Side-chain changes in a minibinder against ThiS

The target is the bacterial sulfur carrier protein ThiS.

Target sequence: MKISLNGEQTETTAQTVAELLELLQVTPVGVAVAVNQNVVRRADHPSKALSEGDTVEIIRAVQGG

Starting binder: SRERYKRSIKRALRLAKRFLKDLKDIGFDEMPPESEEDEAAKRIVKEAKRFYDRAKEVVDDIESERELERIEKRLKRFVVRLKLILELLLSQ

Predicted starting complex, target first:
């Protein structure tokens, strides 16, 4: 399916937010995710389905060290 | 319609203003970046501030519905990204 990831059209086989993070090799701890302008909390990553044309924003933790 | 886009943009401007103020209040501008992620967040906030100022200044004067749509999309994306940065900083 095709999604917009951080502003760029991206093809992915991921069916959920959790699968997307795994394919991107992004650890789920310390990331913030939104799908279609709605924040998806970490507990919901495994159940949040992705659909064709979704807009996904991923931002990694802003921390010292 | 142009008026619907302008109303939506003004709502997004209020949200962006709130999140930018929250970032300023916690001292985000004074935090030194320590990683590539910190630098990326700094760039996002800097770009959001510039776009917020520009959009706020011109929204009432824009007549092109297509241009208003482009502004709305970009501004809403900044609002989401600011919210995500705030949530990461406040959850630590």
């Amino acid at each position: 399916m095709k999604i917009s990831l951080n502003g760029e059209q991206t093809e992915t086989t991921a069916q959920t937010v959790a699968e997307l993070l795994e394919l991107l090799q992004v650890t789920p701890v310390g990331v913030a995710v939104a799908v279609n302008q709605n924040v998806v909390r970490r507990a919901d990553h495994p159940s949040k389905a992705l659909s064709e044309g979704d807009t996904v924003e991923i931002i990694r933790a802003v921390q010292g060290g | 319609s142009r008026e619907r886009y302008k109303r939506s943009i003004k709502r997004a401007l209020r949200l962006a203003k709130r999140f930018l103020k929250d970032l300023k209040d916690i001292g985000f501008d004074e935090m030194p970046p320590e990683s590539e992620e910190d630098e990326a967040a700094k760039r996002i906030v800097k770009e959001a501030k510039r776009f917020y100022d520009r959009a706020k200044e011109v929204v009432d004067d824009i007549e092109s519905e297509r241009e208003l749509e482009r502004i709305e999309k970009r501004l809403k994306r900044f609002v989401v990204r600011l919210k995500l940065i705030l949530e990461l900083l406040l959850s630590q």

All structures and changes in binding described here are computed predictions, not measurements.

The first trial makes the change p.Arg81Leu in the binder's third helix, where arginine lies against Glu57 and Ile59 on a target strand. Predicted binding is much weaker. Leucine reaches only Glu57, and a likely cost is the loss of a long, positive side chain beside that acid.

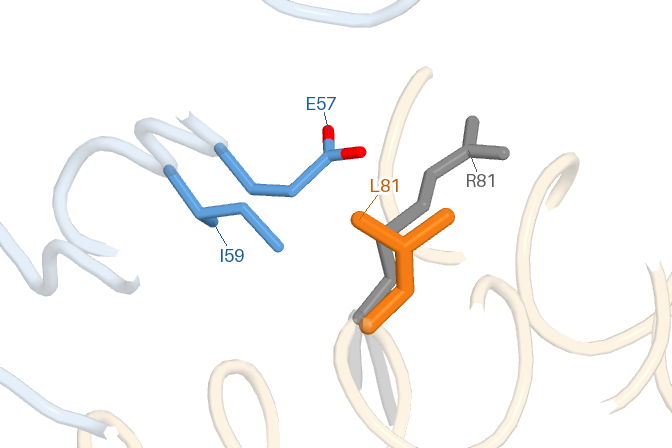
The change p.Arg81Leu by target Glu57 and Ile59, with the old side chain gray, the new one orange and target residues blue. These views use one predicted model apiece and draw its polar contacts as dashes; the description keeps to bonds found in a majority of the models.

Next, p.Leu88Phe replaces a third-helix leucine that nestles among the target's Val31, Ala32, Ile59, Arg60 and Ala61. The variant ranks far lower, and no reliable complex emerges. A rigid aromatic ring may fit poorly where the smaller leucine sits.

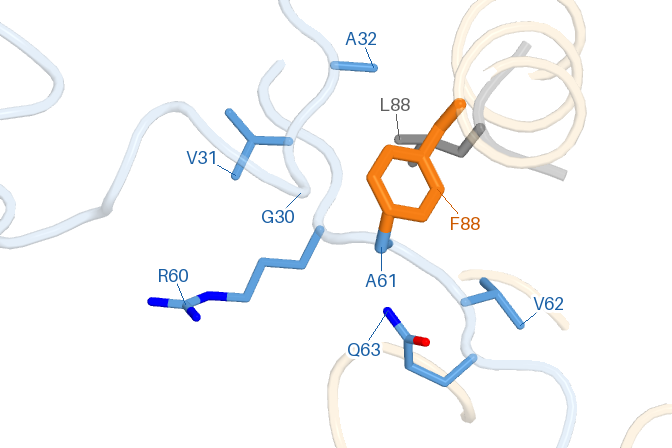
The change p.Leu88Phe near target Val31, Ala32, Arg60 and Ala61.

In p.Glu37Asn + p.Leu84Ala + p.Leu89Met, the original glutamate, on the second helix, forms a salt bridge with target Arg60. On the third helix, Leu84 covers the target's Ala32, Val33, Ala34, Glu57 and Ile59, and Leu89 meets its Val62. The modelled interaction gets much weaker, with an uncertain binding position. Alanine plausibly leaves a hydrophobic gap, but the changes are not tested separately here.

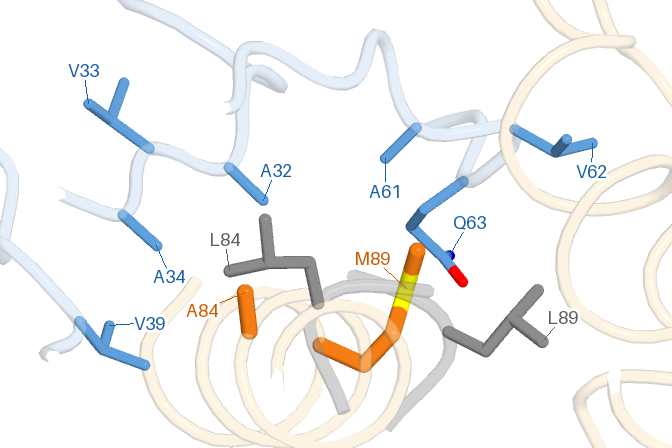
The changes p.Leu84Ala and p.Leu89Met near target Ala32, Ala34 and Val62.

Another trial combines p.Arg77Lys + p.Lys83His + p.Leu89Ile, all in the third helix. Arg77 hydrogen-bonds to the backbone of target Asn6 and pairs with target Glu57, while Lys83 and Leu89 touch the target's Val39 and Val62, respectively. The predicted effect is strongly negative. Without a dependable model of the complex, the cause stays open.

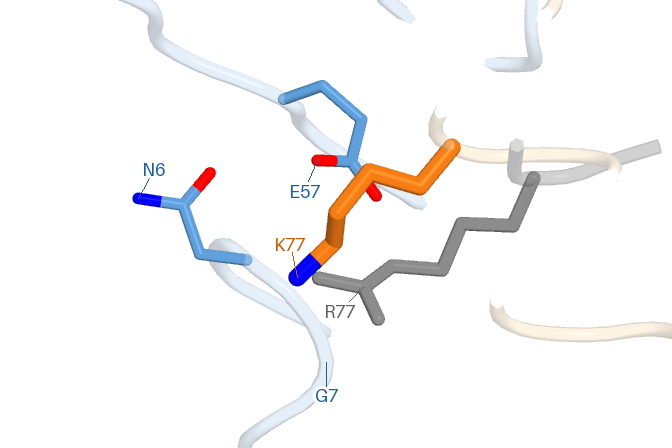
The change p.Arg77Lys near target Asn6, Gly7 and Glu57.

The combination p.Arg77Asn + p.Glu87Val + p.Leu88Met alters the same arginine, a third-helix glutamate resting on target Val39, and the leucine over target Ala32 and Ile59. It ranks far lower, and its placement is unresolved. Short, neutral asparagine cannot form the arginine's salt bridge, though the other changes may contribute.

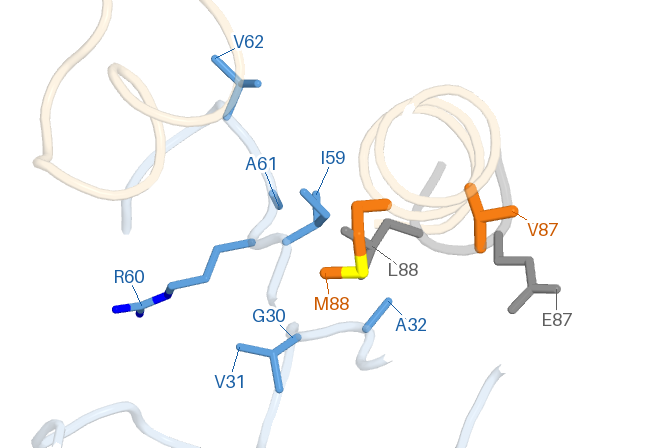
The changes p.Leu88Met and p.Glu87Val, with target Val31, Ala32 and Ile59.

With p.Phe28His + p.Arg77His, a loop residue lacking steady target contact changes alongside the arginine that holds target Asn6 and Glu57. Predicted binding is far weaker, and the model finds no convincing arrangement. Histidine, shorter and mostly uncharged, is probably a poor substitute for arginine.

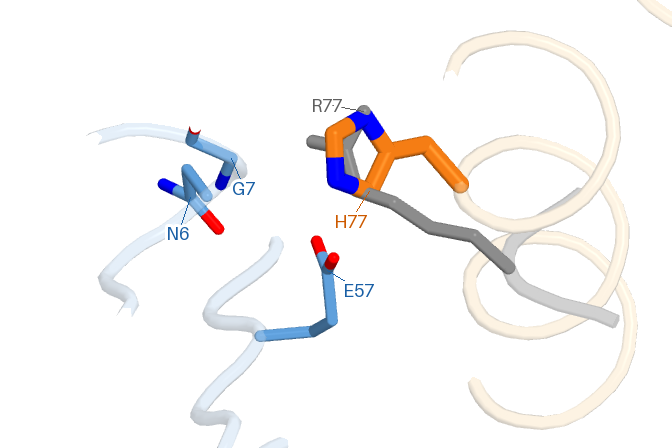
The change p.Arg77His near target Asn6, Gly7 and Glu57.

Tried alone, p.Arg77Lys tests that arginine's links to target Asn6 and Glu57 directly. The modelled interaction gets much weaker, again without a trustworthy complex. Since lysine keeps the charge, the site seems to need arginine's guanidinium group, which can donate hydrogen bonds in several directions at once.

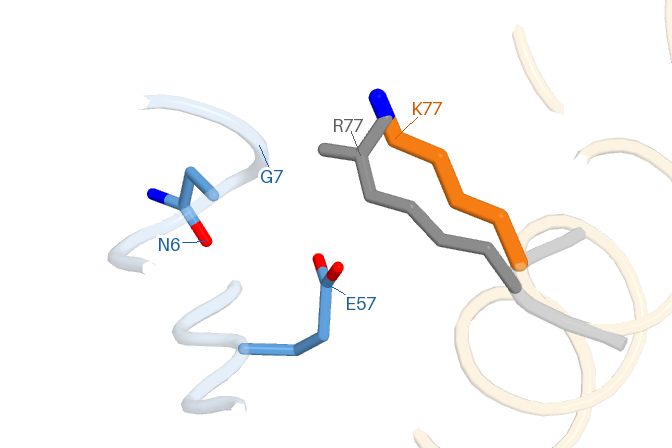
The single change p.Arg77Lys, with target Asn6, Gly7 and Glu57.

The pair p.Lys83Gly + p.Leu84Ile replaces the lysine on target Val39 and the leucine spanning the target's strands. The predicted effect is large and negative, and the binder's position is doubtful. Glycine tends to destabilize helices and isoleucine branches closer to the backbone than leucine, so either could be responsible.

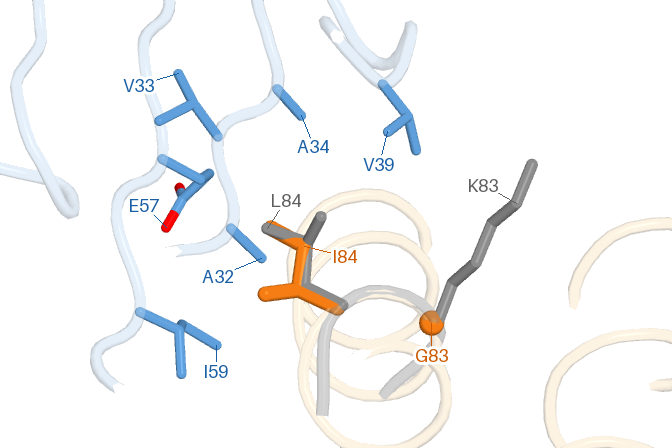
The changes p.Leu84Ile and p.Lys83Gly, overlaid on the earlier pose near target Ala34, Val39 and Ile59.

In p.Glu34Lys + p.Arg74Lys + p.Val80Thr, the loop glutamate only grazes target Gly64. On the third helix, Arg74 has no steady partner and Val80 lies against target Gln37 and Glu57. Predicted binding is stronger, and this variant becomes the current lead. Thr80 keeps both neighbors, Lys34 brushes target Gln63 and Gly65, Lys74 makes no lasting contact, and Leu88 loses target Ala61. Threonine's hydroxyl may suit its polar surroundings, but no change can be credited individually.

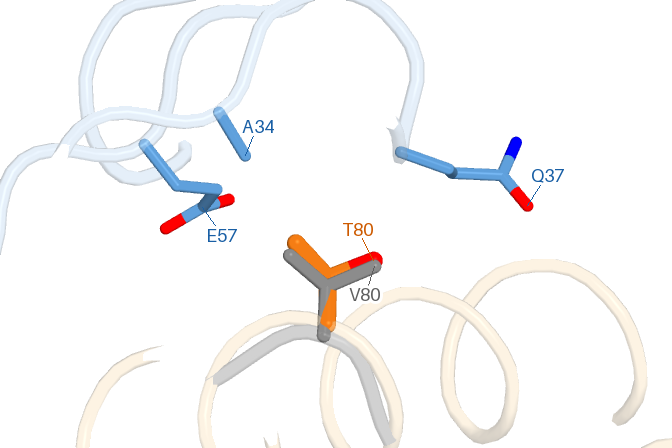
The change p.Val80Thr near target Ala34, Gln37 and Glu57.

Then p.Glu87Ile removes a glutamate that, in the current lead, forms a salt bridge with target Arg41. The design ranks higher and is carried forward. Isoleucine settles against target Val39, suggesting that hydrophobic contact is worth more here than an ion pair for which water competes.

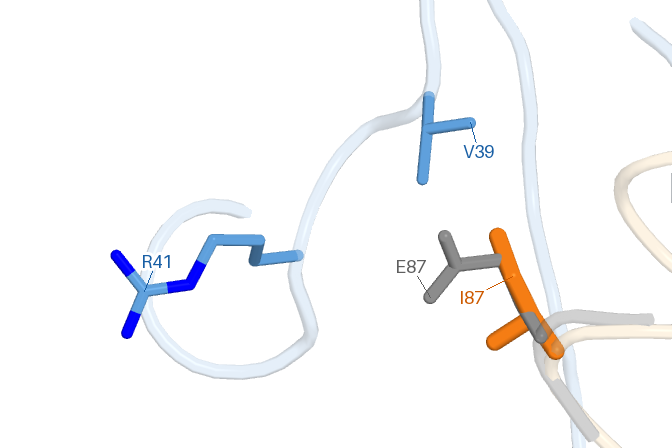
The change p.Glu87Ile near target Val39 and Arg41.

The change p.Leu89Met concerns the leucine on target Val62, near the binder's C-terminus. Predicted binding is about the same, so leucine stays. Methionine leaves Val62 and just skims target Gln63, which implies that this contact contributes little.

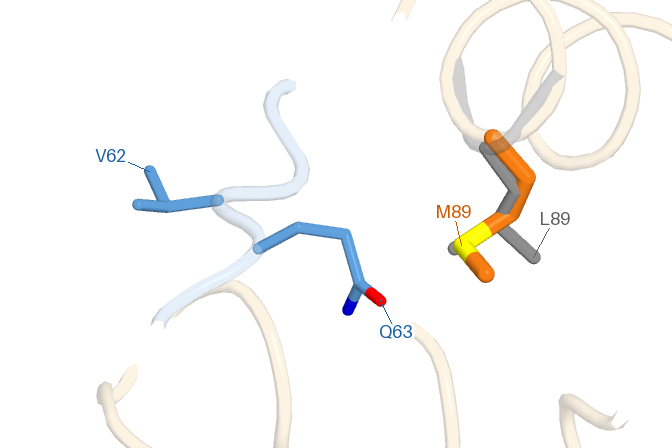
The change p.Leu89Met near target Val62 and Gln63.

With p.Phe78Tyr, a hydroxyl is added to a third-helix ring that has no steady target contact. The variant ranks far lower. Tyrosine has no such contact either, and Lys34 now touches target Gly65, so the contacts do not explain the drop. The hydroxyl might disturb the binder's own packing.

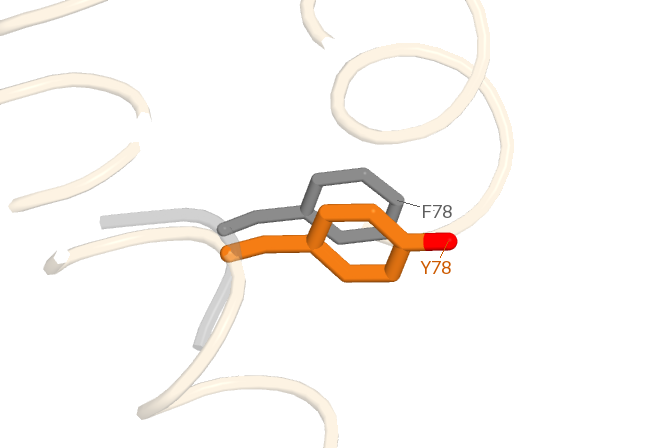
The change p.Phe78Tyr, with no target residue close enough to draw.

At the lysine lying against target Val39, the next change is p.Lys83Leu. The modelled interaction is essentially unchanged, and the current lead stands. Leucine touches the same valine, perhaps supplying what lysine's hydrocarbon stem already provides.

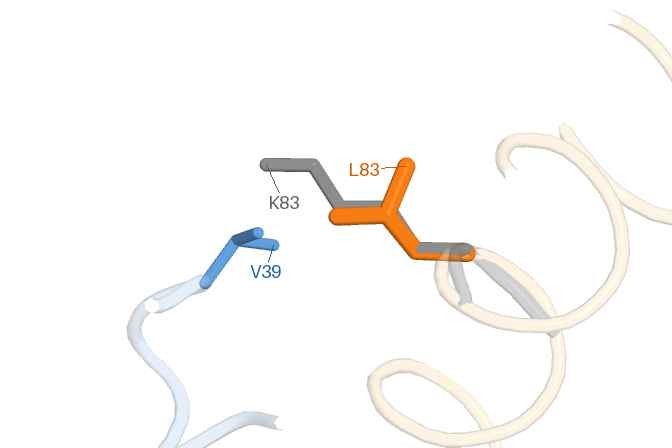
The change p.Lys83Leu beside target Val39.

In p.Arg54Tyr + p.Ile62Val + p.Lys83Leu, that replacement joins changes in the second helix and a loop, where neither original residue steadily touches the target. The predicted effect is neutral, and none is kept. Leu83 again meets target Val39, while Tyr54 and the binder's Val62 remain without steady partners, consistent with their small influence.

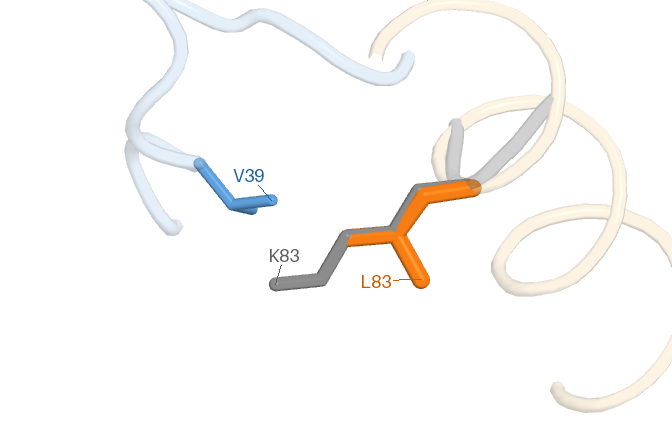
The change p.Lys83Leu from this combination, beside target Val39.

The trial p.Lys34Arg + p.Asp38Asn + p.Arg77Tyr alters a loop lysine now without steady contact, a second-helix aspartate that touches target Val62 and hydrogen-bonds to the Gln63 backbone, and the arginine on target Asn6 and Glu57. Predicted binding is much weaker. Arg34 and Arg81 gain hydrogen bonds to the target's Gly65 backbone and Asn6, respectively, and Asn38 keeps its bond but loses Val62. Tyr77 merely leans on target Gly7 and Glu57. Given the lysine result, losing Arg77's polar links is the likeliest cause.

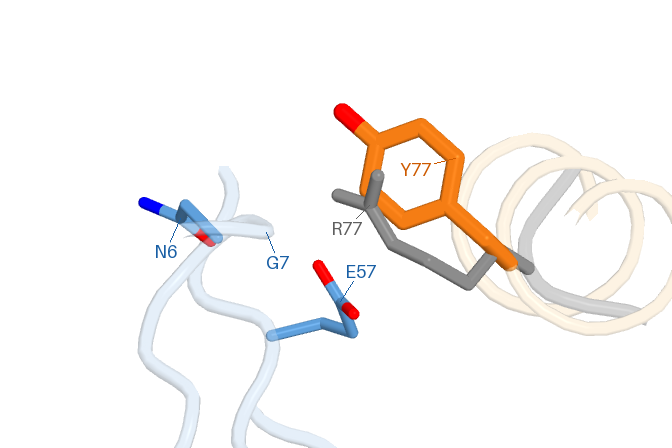
The change p.Arg77Tyr near target Asn6, Gly7 and Glu57.

Next, p.Ala48Gly + p.Arg81Leu changes a second-helix alanine without steady target contact and the arginine on target Glu57 and Ile59. The design ranks far lower. This time leucine retains both neighbors, so lost charge fits the two Leu81 results better than lost packing, although glycine may also loosen its helix.

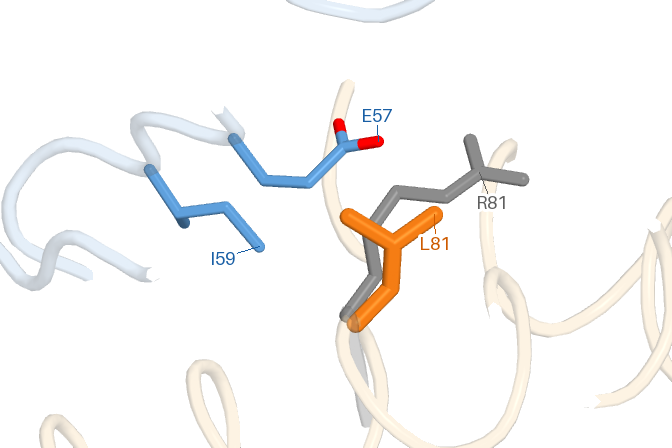
The change p.Arg81Leu, with target Glu57 and Ile59.

In p.Phe28Tyr + p.Glu37Asn, the loop phenylalanine has no steady target contact, and the glutamate pairs with target Arg60. The modelled interaction gets stronger, and both changes are kept. Asn37 rests on Arg60 without a salt bridge, and Tyr28 has no steady partner. Leu88 gains target Val62, while Ile85 loses target Ile59. The bridge appears dispensable, but the contacts do not show which change helps.

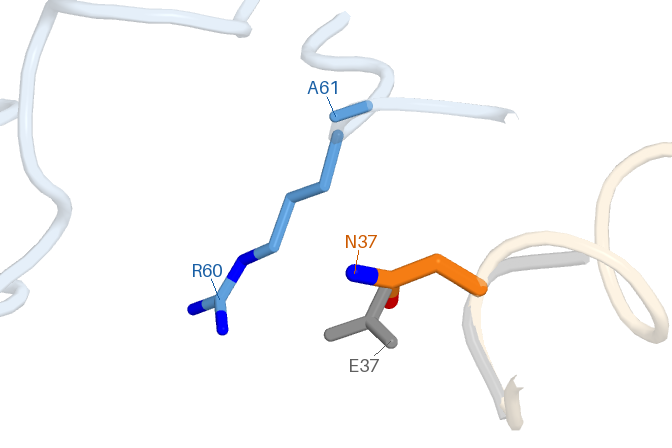
The change p.Glu37Asn near target Arg60 and Ala61.

This design is the best overall. It carries p.Phe28Tyr + p.Glu34Lys + p.Glu37Asn + p.Arg74Lys + p.Val80Thr + p.Glu87Ile, ranks far higher than the start, and has a confidently predicted interface.

Final binder: SRERYKRSIKRALRLAKRFLKDLKDIGYDEMPPKSENDEAAKRIVKEAKRFYDRAKEVVDDIESERELERIEKKLKRFVTRLKLILILLLSQ

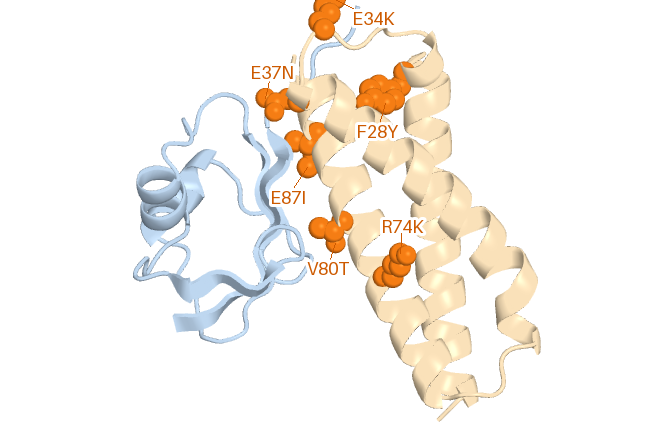
The final complex, with the target pale blue, the binder pale orange and side chains that differ from the start as orange spheres.

The predictions favor a binder whose third helix lays hydrophobic side chains across the target's strands, with arginines beside target Glu57. Arg77 also binds the target's Asn6 backbone, and Arg81 extends over its Ile59. Leucine suits position 88 and appears to suit 84, though changes there come only in combination. Isoleucine at 87 is preferred over glutamate beside target Val39. Threonine at 80 and asparagine at 37 are compatible with stronger predicted binding, and Asp38 holds the target's Gln63 backbone. Position 83 accepts lysine or leucine, and 89 leucine or methionine. The predictions argue against replacing Arg77, even with lysine, and against leucine at 81, phenylalanine at 88 and tyrosine at 78, even though that last position has no steady contact with the target.